# Fitting a helical minibinder to a Se/S carrier-like domain

The chemical problem at this site is to cover exposed hydrophobic side chains while accommodating the polar groups among them. A target helix presents phenylalanines and an isoleucine between a histidine and an arginine, and the neighbouring strands and loops mix nonpolar surface with backbone groups able to form hydrogen bonds.

The target is a putative Se/S carrier protein-like domain-containing protein from Eubacteriales, and the binder is an 89-residue helical miniprotein. All structures and outcomes here are computed predictions, unconfirmed by experiment.

Target sequence: MLYLMTFSSHFDAIFANRTLKSAGLDVRLMPVPRAVSASCGTCVCFPMKEGARPPEALWRRLVWERLYSQCDGVWTELARGPSRGGPC

Starting binder: GSPDIEQWAEATEDLMALVEKRPESERAGQVLSFIDEAEGFLRRQRAPQELVRRLQRIRRKASKIRNPSDRHVRRVKRGMLSIMEDAAQ

The predicted pose of the binder on its target:
């Protein structure tokens, strides 16, 4: 299953790319697809094996905005990043 | 400090490499938005105003180029890395 993680900044996307690669994921740094956003943002895309558990501890180290999975060529939002959606 | 600036230098290298892989017509937005992020970083670090002005000069020149070539992208990269090196003093 393909996942796509978006970020509010290019810096955070690049940090995530390096972090996920160091954890053994086949991650690709890429521009955000226009189907997801018209912005000039940067995201990471990575496959996860069927039955593999998502590395939640790893994601907690990242400053990310949204997470998508791809089904039939369509990106579907699965989750939002923890910090900016929280109460102030 | 110095570790944060090193991370930004690495990020500059990685982003510009991604930009060089894109068609020239798709590069300008990523370049300009990343320069803006770097300016925000320098201001948060309270970097000398001269460094911020150098980055702003890079931005002004970059904003005039609709389809930046590989050579232009590398020039922007080198200018940004030089600013970060001076900020790390």
């Amino acid at each position: 299953m393909l996942y796509l993680m978006t970020f509010s900044s290019h810096f955070d996307a690049i940090f995530a790319n390096r972090t996920l690669k160091s954890a053994g994921l086949d991650v690709r740094l890429m521009p955000v697809p226009r189907a997801v956003s018209a912005s000039c943002g940067t995201c990471v895309c990575f496959p996860m094996k069927e039955g593999a558990r998502p590395p939640e501890a790893l994601w907690r180290r990242l400053v990310w905005e949204r997470l998508y999975s791809q089904c039939d060529g369509v990106w579907t939002e699965l989750a939002r990043g923890p910090s900016r959606g929280g109460p102030c | 400090g110095s570790p944060d600036i090193e991370q930004w230098a690495e990020a500059t290298e990685d982003l510009m490499a991604l930009v060089e892989k894109r068609p020239e017509s798709e590069r300008a937005g990523q370049v300009l938005s990343f320069i803006d992020e770097a300016e925000g970083f320098l201001r948060r670090q309270r970097a000398p105003q001269e460094l911020v002005r150098r980055l702003q000069r890079i931005r002004r020149k970059a904003s005039k180029i609709r389809n930046p070539s590989d050579r232009h992208v590398r020039r922007v990269k080198r200018g940004m890395l030089s600013i970060m090196e001076d900020a790390a003093q």

Binder helix 1 initially runs along target F11, I14 and R18 and reaches the strand at L29 and M30, while helix 2 gathers around target H10. Each candidate is built on and compared with the reference, the best design so far.

## Q30Y

The short version for Q30Y: likely better binding. On binder helix 2, Q30 offers a hydrogen bond to target T42. Tyrosine trades this for packing against target H10, P31 and C40 and a hydrogen bond to the G41 backbone. A broad ring with a polar tip seems suited to this mixed surface, and the candidate becomes the reference.

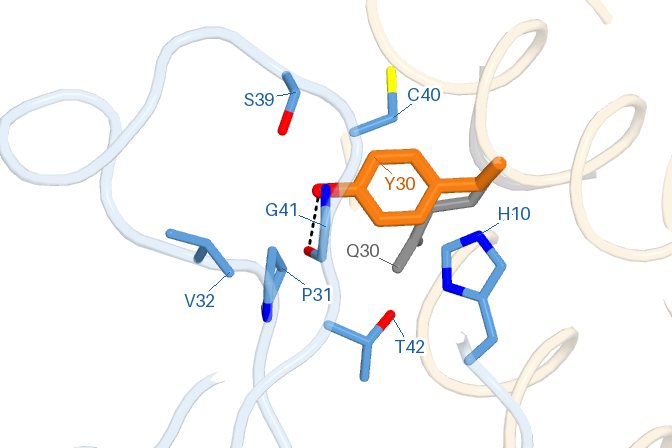
Q30Y beside target H10, P31, C40, G41 and T42, with the old side chain gray, the new one orange and target residues blue. In every panel, a dashed line is a polar contact in that particular model; some don't hold up in repeat predictions, and the text doesn't count them.

## Q7E/Y30F

In silico, Q7E/Y30F should lower affinity. Binder position 7, on helix 1, still rests on target F11. F30 keeps target H10 and P31 but loses C40 and, lacking a hydroxyl, the bond to G41. Binder E10 gains a backbone hydrogen bond with target R18. The missing hydroxyl is a plausible cause, though the pair does not isolate it.

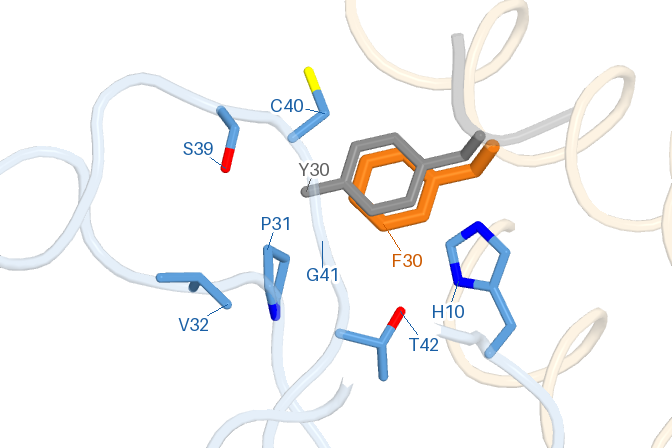
Y30F among target H10, P31, C40 and G41.

## Q7E/A11L

The thing to know about Q7E/A11L is that it greatly weakens the predicted interaction. Binder A11 lies against target F11 and I14, and leucine extends to R18 as well. Binder E7 leaves target F11 for a salt bridge with R18, while binder E10 stops packing against that arginine. The larger leucine may crowd the space between the helices.

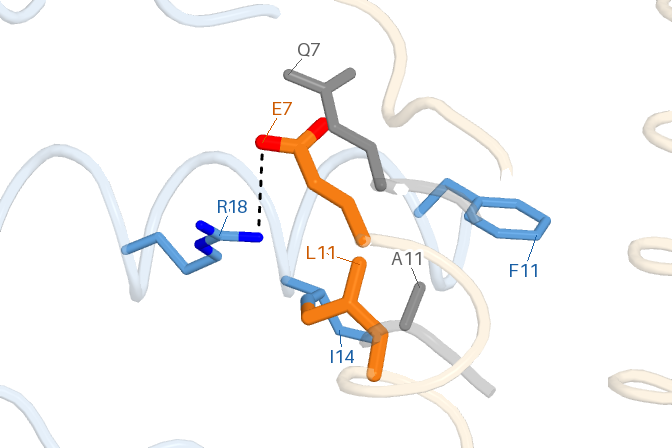
A11L and Q7E facing target F11, I14 and R18.

## G29F/Y30W

As a result of G29F/Y30W, much of the predicted affinity is lost. Binder G29 only grazes target C40, beside the surface that Y30 covers. Two enlarged side chains may not fit against this loop, but the candidate has no reliable pose in which to check that.

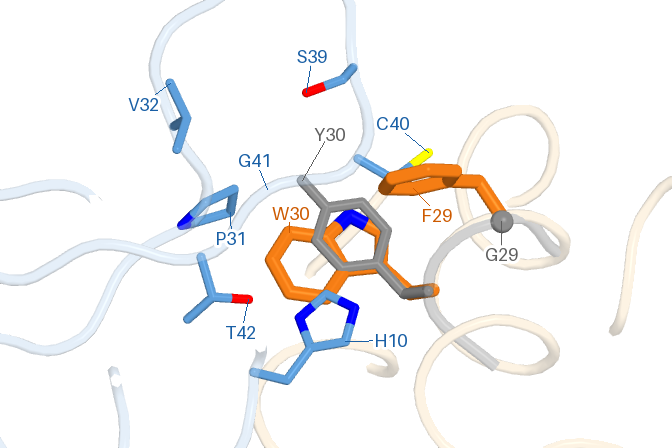
Y30W and G29F laid onto the earlier design's pose, near target H10, P31 and C40.

## E10W/L15S

With E10W/L15S applied, binding is presumably much reduced. W10 still lies against target R18 but cannot form glutamate's salt bridge. Binder L15 covers target H10 and I14, whereas serine scarcely reaches I14. Binder Y30 also exchanges its contacts with target C40 and G41 for a hydrogen bond to T42. On this evidence, either replacement could be responsible.

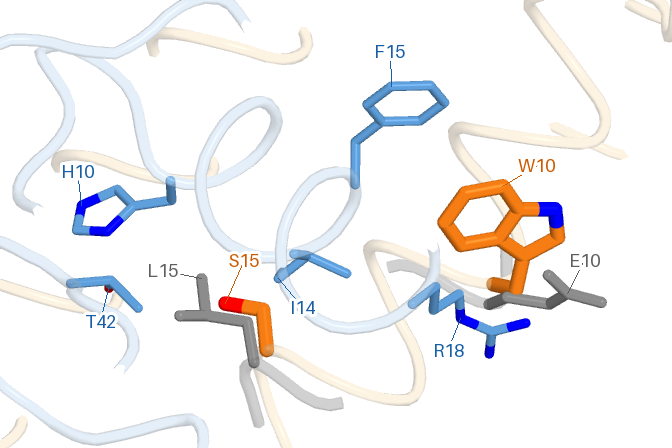
E10W and L15S with target H10, I14, F15 and R18.

## R78N

The short version for R78N: likely no change. This position is on binder helix 4, where neither side chain makes a lasting contact with the target. The reference still carries only Q30Y.

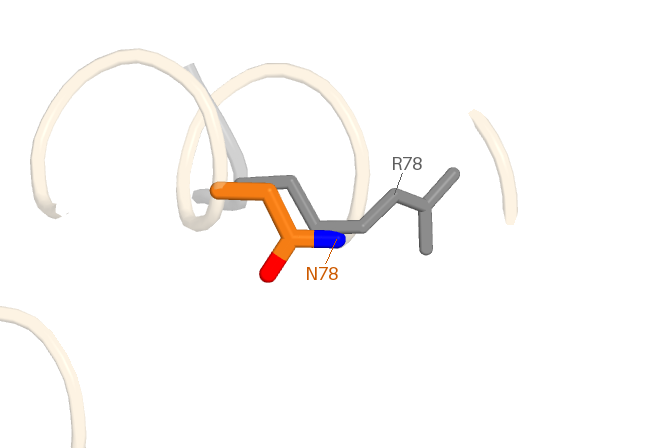
R78N, with no target residue near enough to draw.

## E10Q

In silico, E10Q should not appreciably alter affinity. Glutamine preserves the packing against target R18 and gives up the salt bridge, suggesting that this charge pair contributes little, as is common where water competes for both partners. The replacement is not kept.

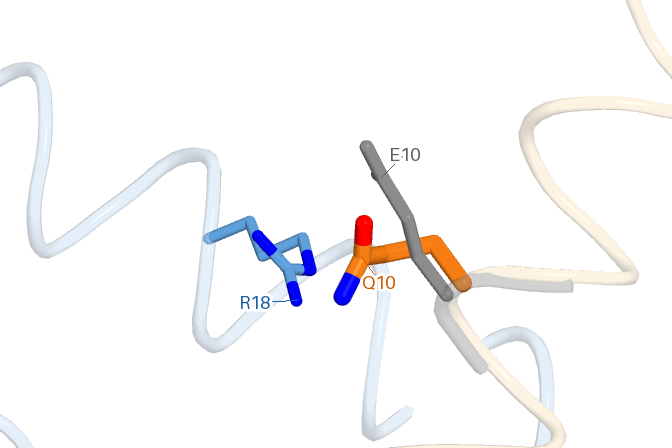
E10Q next to target R18.

## E10W/L15M

The thing to know about E10W/L15M is that it strengthens the modelled interaction. W10 packs against target R18 without the salt bridge, and an indole is a good partner for a flat guanidinium group. Methionine retains leucine's contacts with target H10 and I14.

The gain cannot be assigned to either replacement alone. However, this candidate differs from E10W/L15S only at position 15, which points to serine as the problem there. Both replacements join Q30Y in the reference.

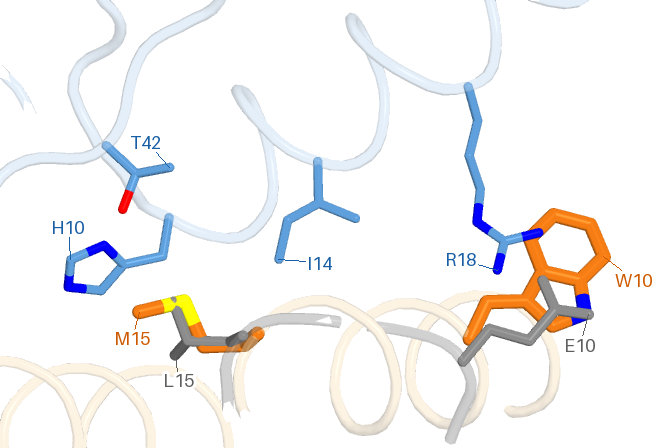
L15M and E10W alongside target H10, I14 and R18.

## Y30K/E37D

As a result of Y30K/E37D, computed affinity falls sharply. In the reference, binder E37 lies against target S9 and H10 and hydrogen-bonds to the backbone of H10 and F11. Aspartate may be too short to do this, and lysine lacks the flat face of binder Y30. Both ideas are conjecture, since the new complex cannot be placed with confidence.

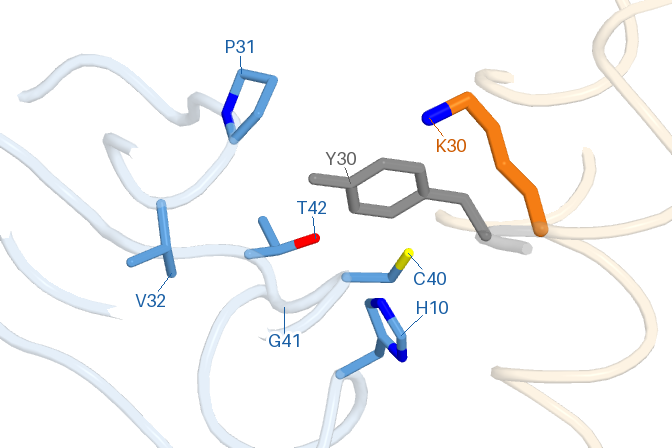
Y30K near target H10, P31, C40 and G41.

## R22K/F34S

With R22K/F34S applied, binding is expected to be far weaker. R22, in a binder loop, normally contacts target P31, and F34 on helix 2 contacts target H10. No dependable pose emerges. Losing the aromatic ring is chemically the bigger change, although the lysine may contribute.

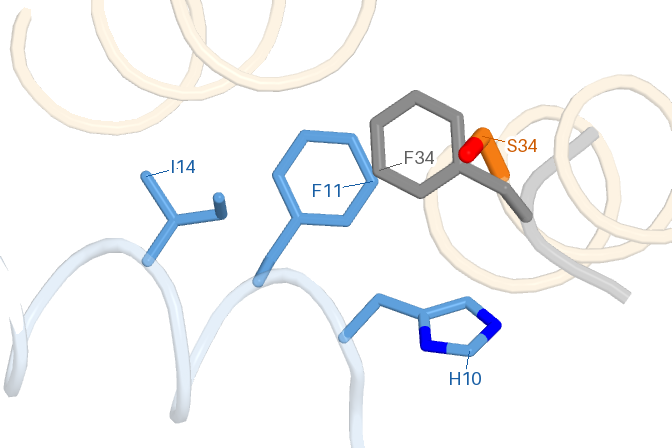
F34S with target H10, F11 and I14.

## M15T/Y30L

The short version for M15T/Y30L: likely much worse binding. Both original side chains touch target H10. Threonine has less reach than methionine, and leucine has neither tyrosine's ring nor its hydroxyl. Poorer coverage of the histidine is plausible, but the new contacts are too uncertain to read.

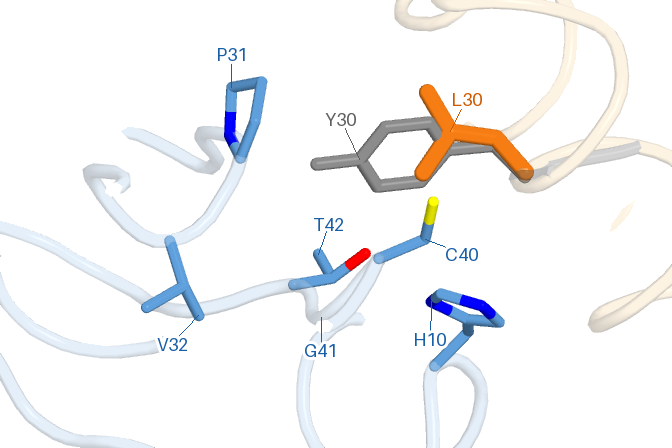
Y30L laid onto the earlier design's pose, among target H10, P31, C40 and G41.

## D14G/E26D

In silico, D14G/E26D should lower affinity substantially. Binder D14 packs against target I14 and forms a salt bridge with R18. Glycine loses both, merely brushes target L29, and may also loosen helix 1. Binder position 26 gives up only a glancing contact with target R34, so D14G is the likelier cause.

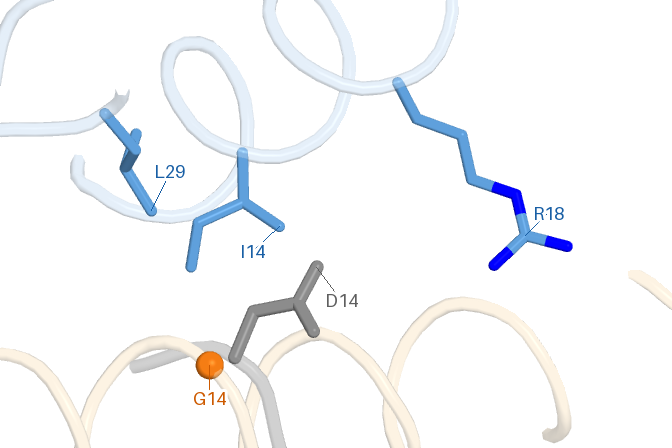
D14G near target I14, R18 and L29.

## L18E

The thing to know about L18E is that it weakens the predicted interaction. In the current reference, binder L18 spans target L29, M30 and P31. Glutamate keeps only L29, and binder Y30 loses its hydrogen bond to target G41. A carboxylate is costly to remove from water and probably suits this nonpolar strand poorly.

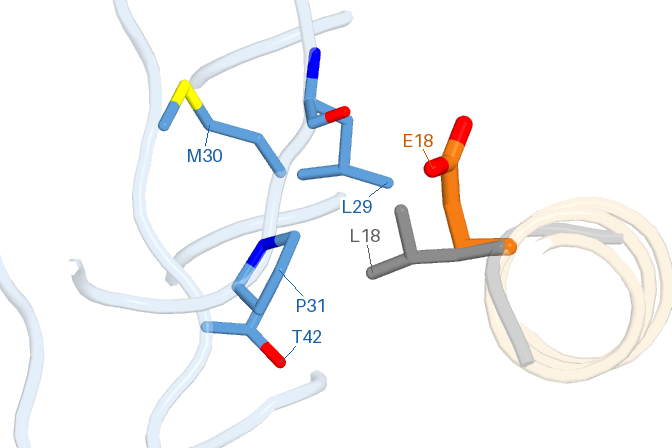
L18E facing target L29, M30, P31 and T42.

## S33F/F34Q

As a result of S33F/F34Q, a great deal of modelled affinity is lost. Binder S33 hydrogen-bonds to target H10 while F34 packs against it. The replacements reverse this order of polar and aromatic groups and may spoil both contacts, though there is no trustworthy pose to confirm it.

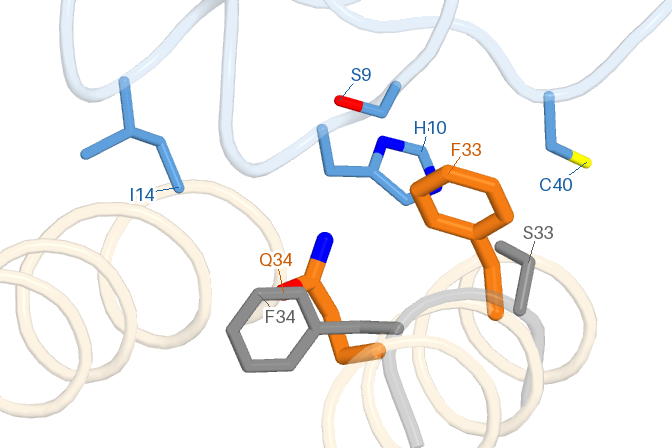
S33F and F34Q laid onto the earlier design's pose, beside target S9, H10, I14 and C40.

## L18F

With L18F applied, binding is presumably enhanced. Phenylalanine keeps target L29, M30 and P31 and extends to T42. Binder Y30 now also packs against T42, giving up target P31 and the hydrogen bond to G41. Broader coverage of the strands apparently outweighs that bond, and L18F enters the reference.

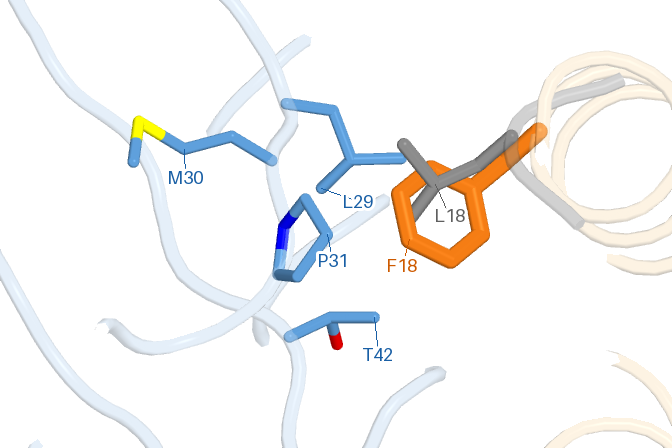
L18F facing target L29, M30, P31 and T42.

## Q7V/M15N

The short version for Q7V/M15N: likely far worse binding. The binder adopts a different pose, with position 7 moving from target F11 to I14 and F15. Binder N15 keeps target H10 but loses I14. A short polar residue may fail to hold helix 1 in place, although the valine could also drive the shift.

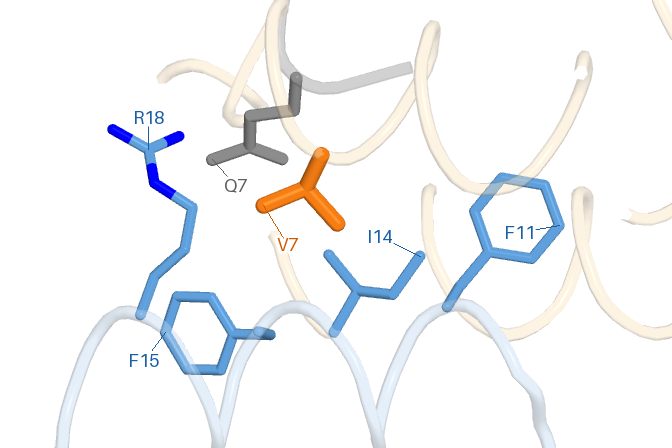
Q7V with target F11, I14, F15 and R18.

## Q7D

In silico, Q7D should leave affinity about where it is. Aspartate contacts target F11 as glutamine does, and it is not carried forward. This tolerance of an acid hints that Y30F and A11L caused the losses in the earlier Q7E pairs.

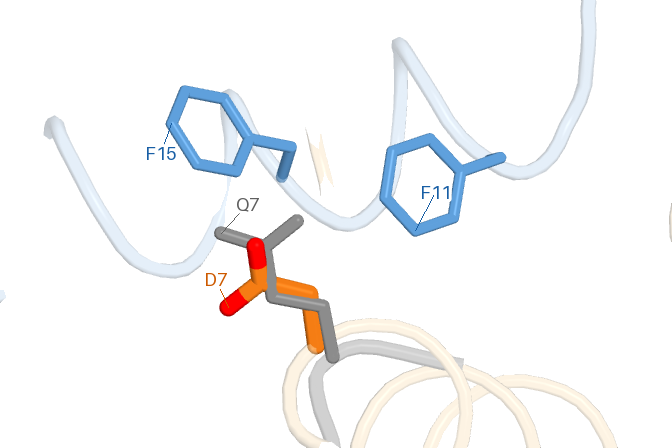
Q7D beside target F11 and F15.

## M15Q/F34G

The thing to know about M15Q/F34G is that it severely weakens the computed interaction. Glutamine puts an amide where methionine meets target H10 and I14, and glycine removes the ring beside H10. The binder's placement is uncertain, so lost hydrophobic packing is only an inference.

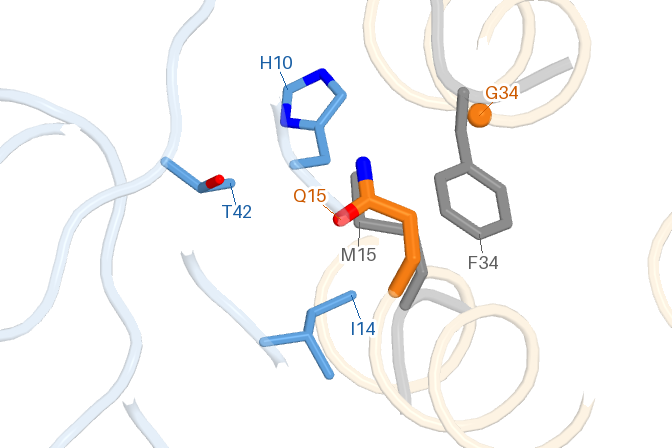
M15Q and F34G laid onto the earlier design's pose, near target H10, I14 and T42.

## E37N

As a result of E37N, predicted affinity is essentially neither gained nor lost. Asparagine retains the contact with target S9 and the hydrogen bond to the H10 backbone, while losing the packing against H10 and the bond to F11. A neutral partner for this backbone appears sufficient. The reference keeps E37.

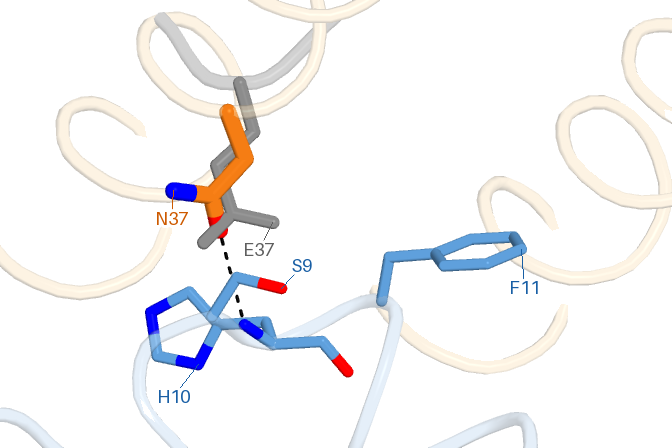
E37N next to target S9, H10 and F11.

## E10W/L15M/L18F/Q30Y

The best design overall carries these four replacements. It has a confidently modelled interface and is predicted to bind far better than the start.

Final binder: GSPDIEQWAWATEDMMAFVEKRPESERAGYVLSFIDEAEGFLRRQRAPQELVRRLQRIRRKASKIRNPSDRHVRRVKRGMLSIMEDAAQ

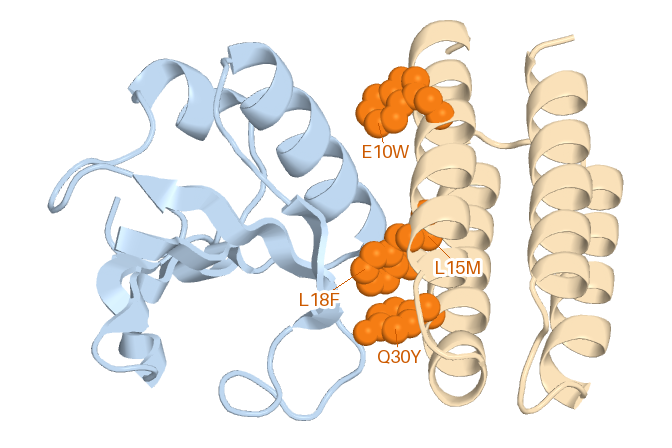
The whole final complex, with the target pale blue, the binder pale orange and the side chains of E10W/L15M/L18F/Q30Y as orange spheres.

## What this target wants from a binder

The predictions favor aromatic coverage of the target's strands and adjacent loop. Binder F18 spans target L29, M30, P31 and T42, while binder Y30 covers target H10, C40 and T42. The tyrosine's earlier hydrogen bond to target G41 appears dispensable.

Around target H10, the favored binder residues are a long nonpolar side chain at 15, a small hydrogen-bonding one at 33, an aromatic at 34, and glutamate or asparagine at 37 to meet the backbone. Further along the target helix, the best model sets binder W8 against target F11, the small A11 against target F11 and I14, and W10 across target I14, F15 and R18. Binder D14 supplies the salt bridge to R18. Charge at binder positions 10 and 37 seems optional, and position 7 accepts glutamine or aspartate.

The predictions argue against an acid at binder position 18. They also disfavor polar residues at 15, loss of the ring at 34, glycine at 14, extra bulk at 11, 29 or 33, and the alternatives tried for Y30, although these warnings rest largely on paired replacements whose separate effects are unresolved.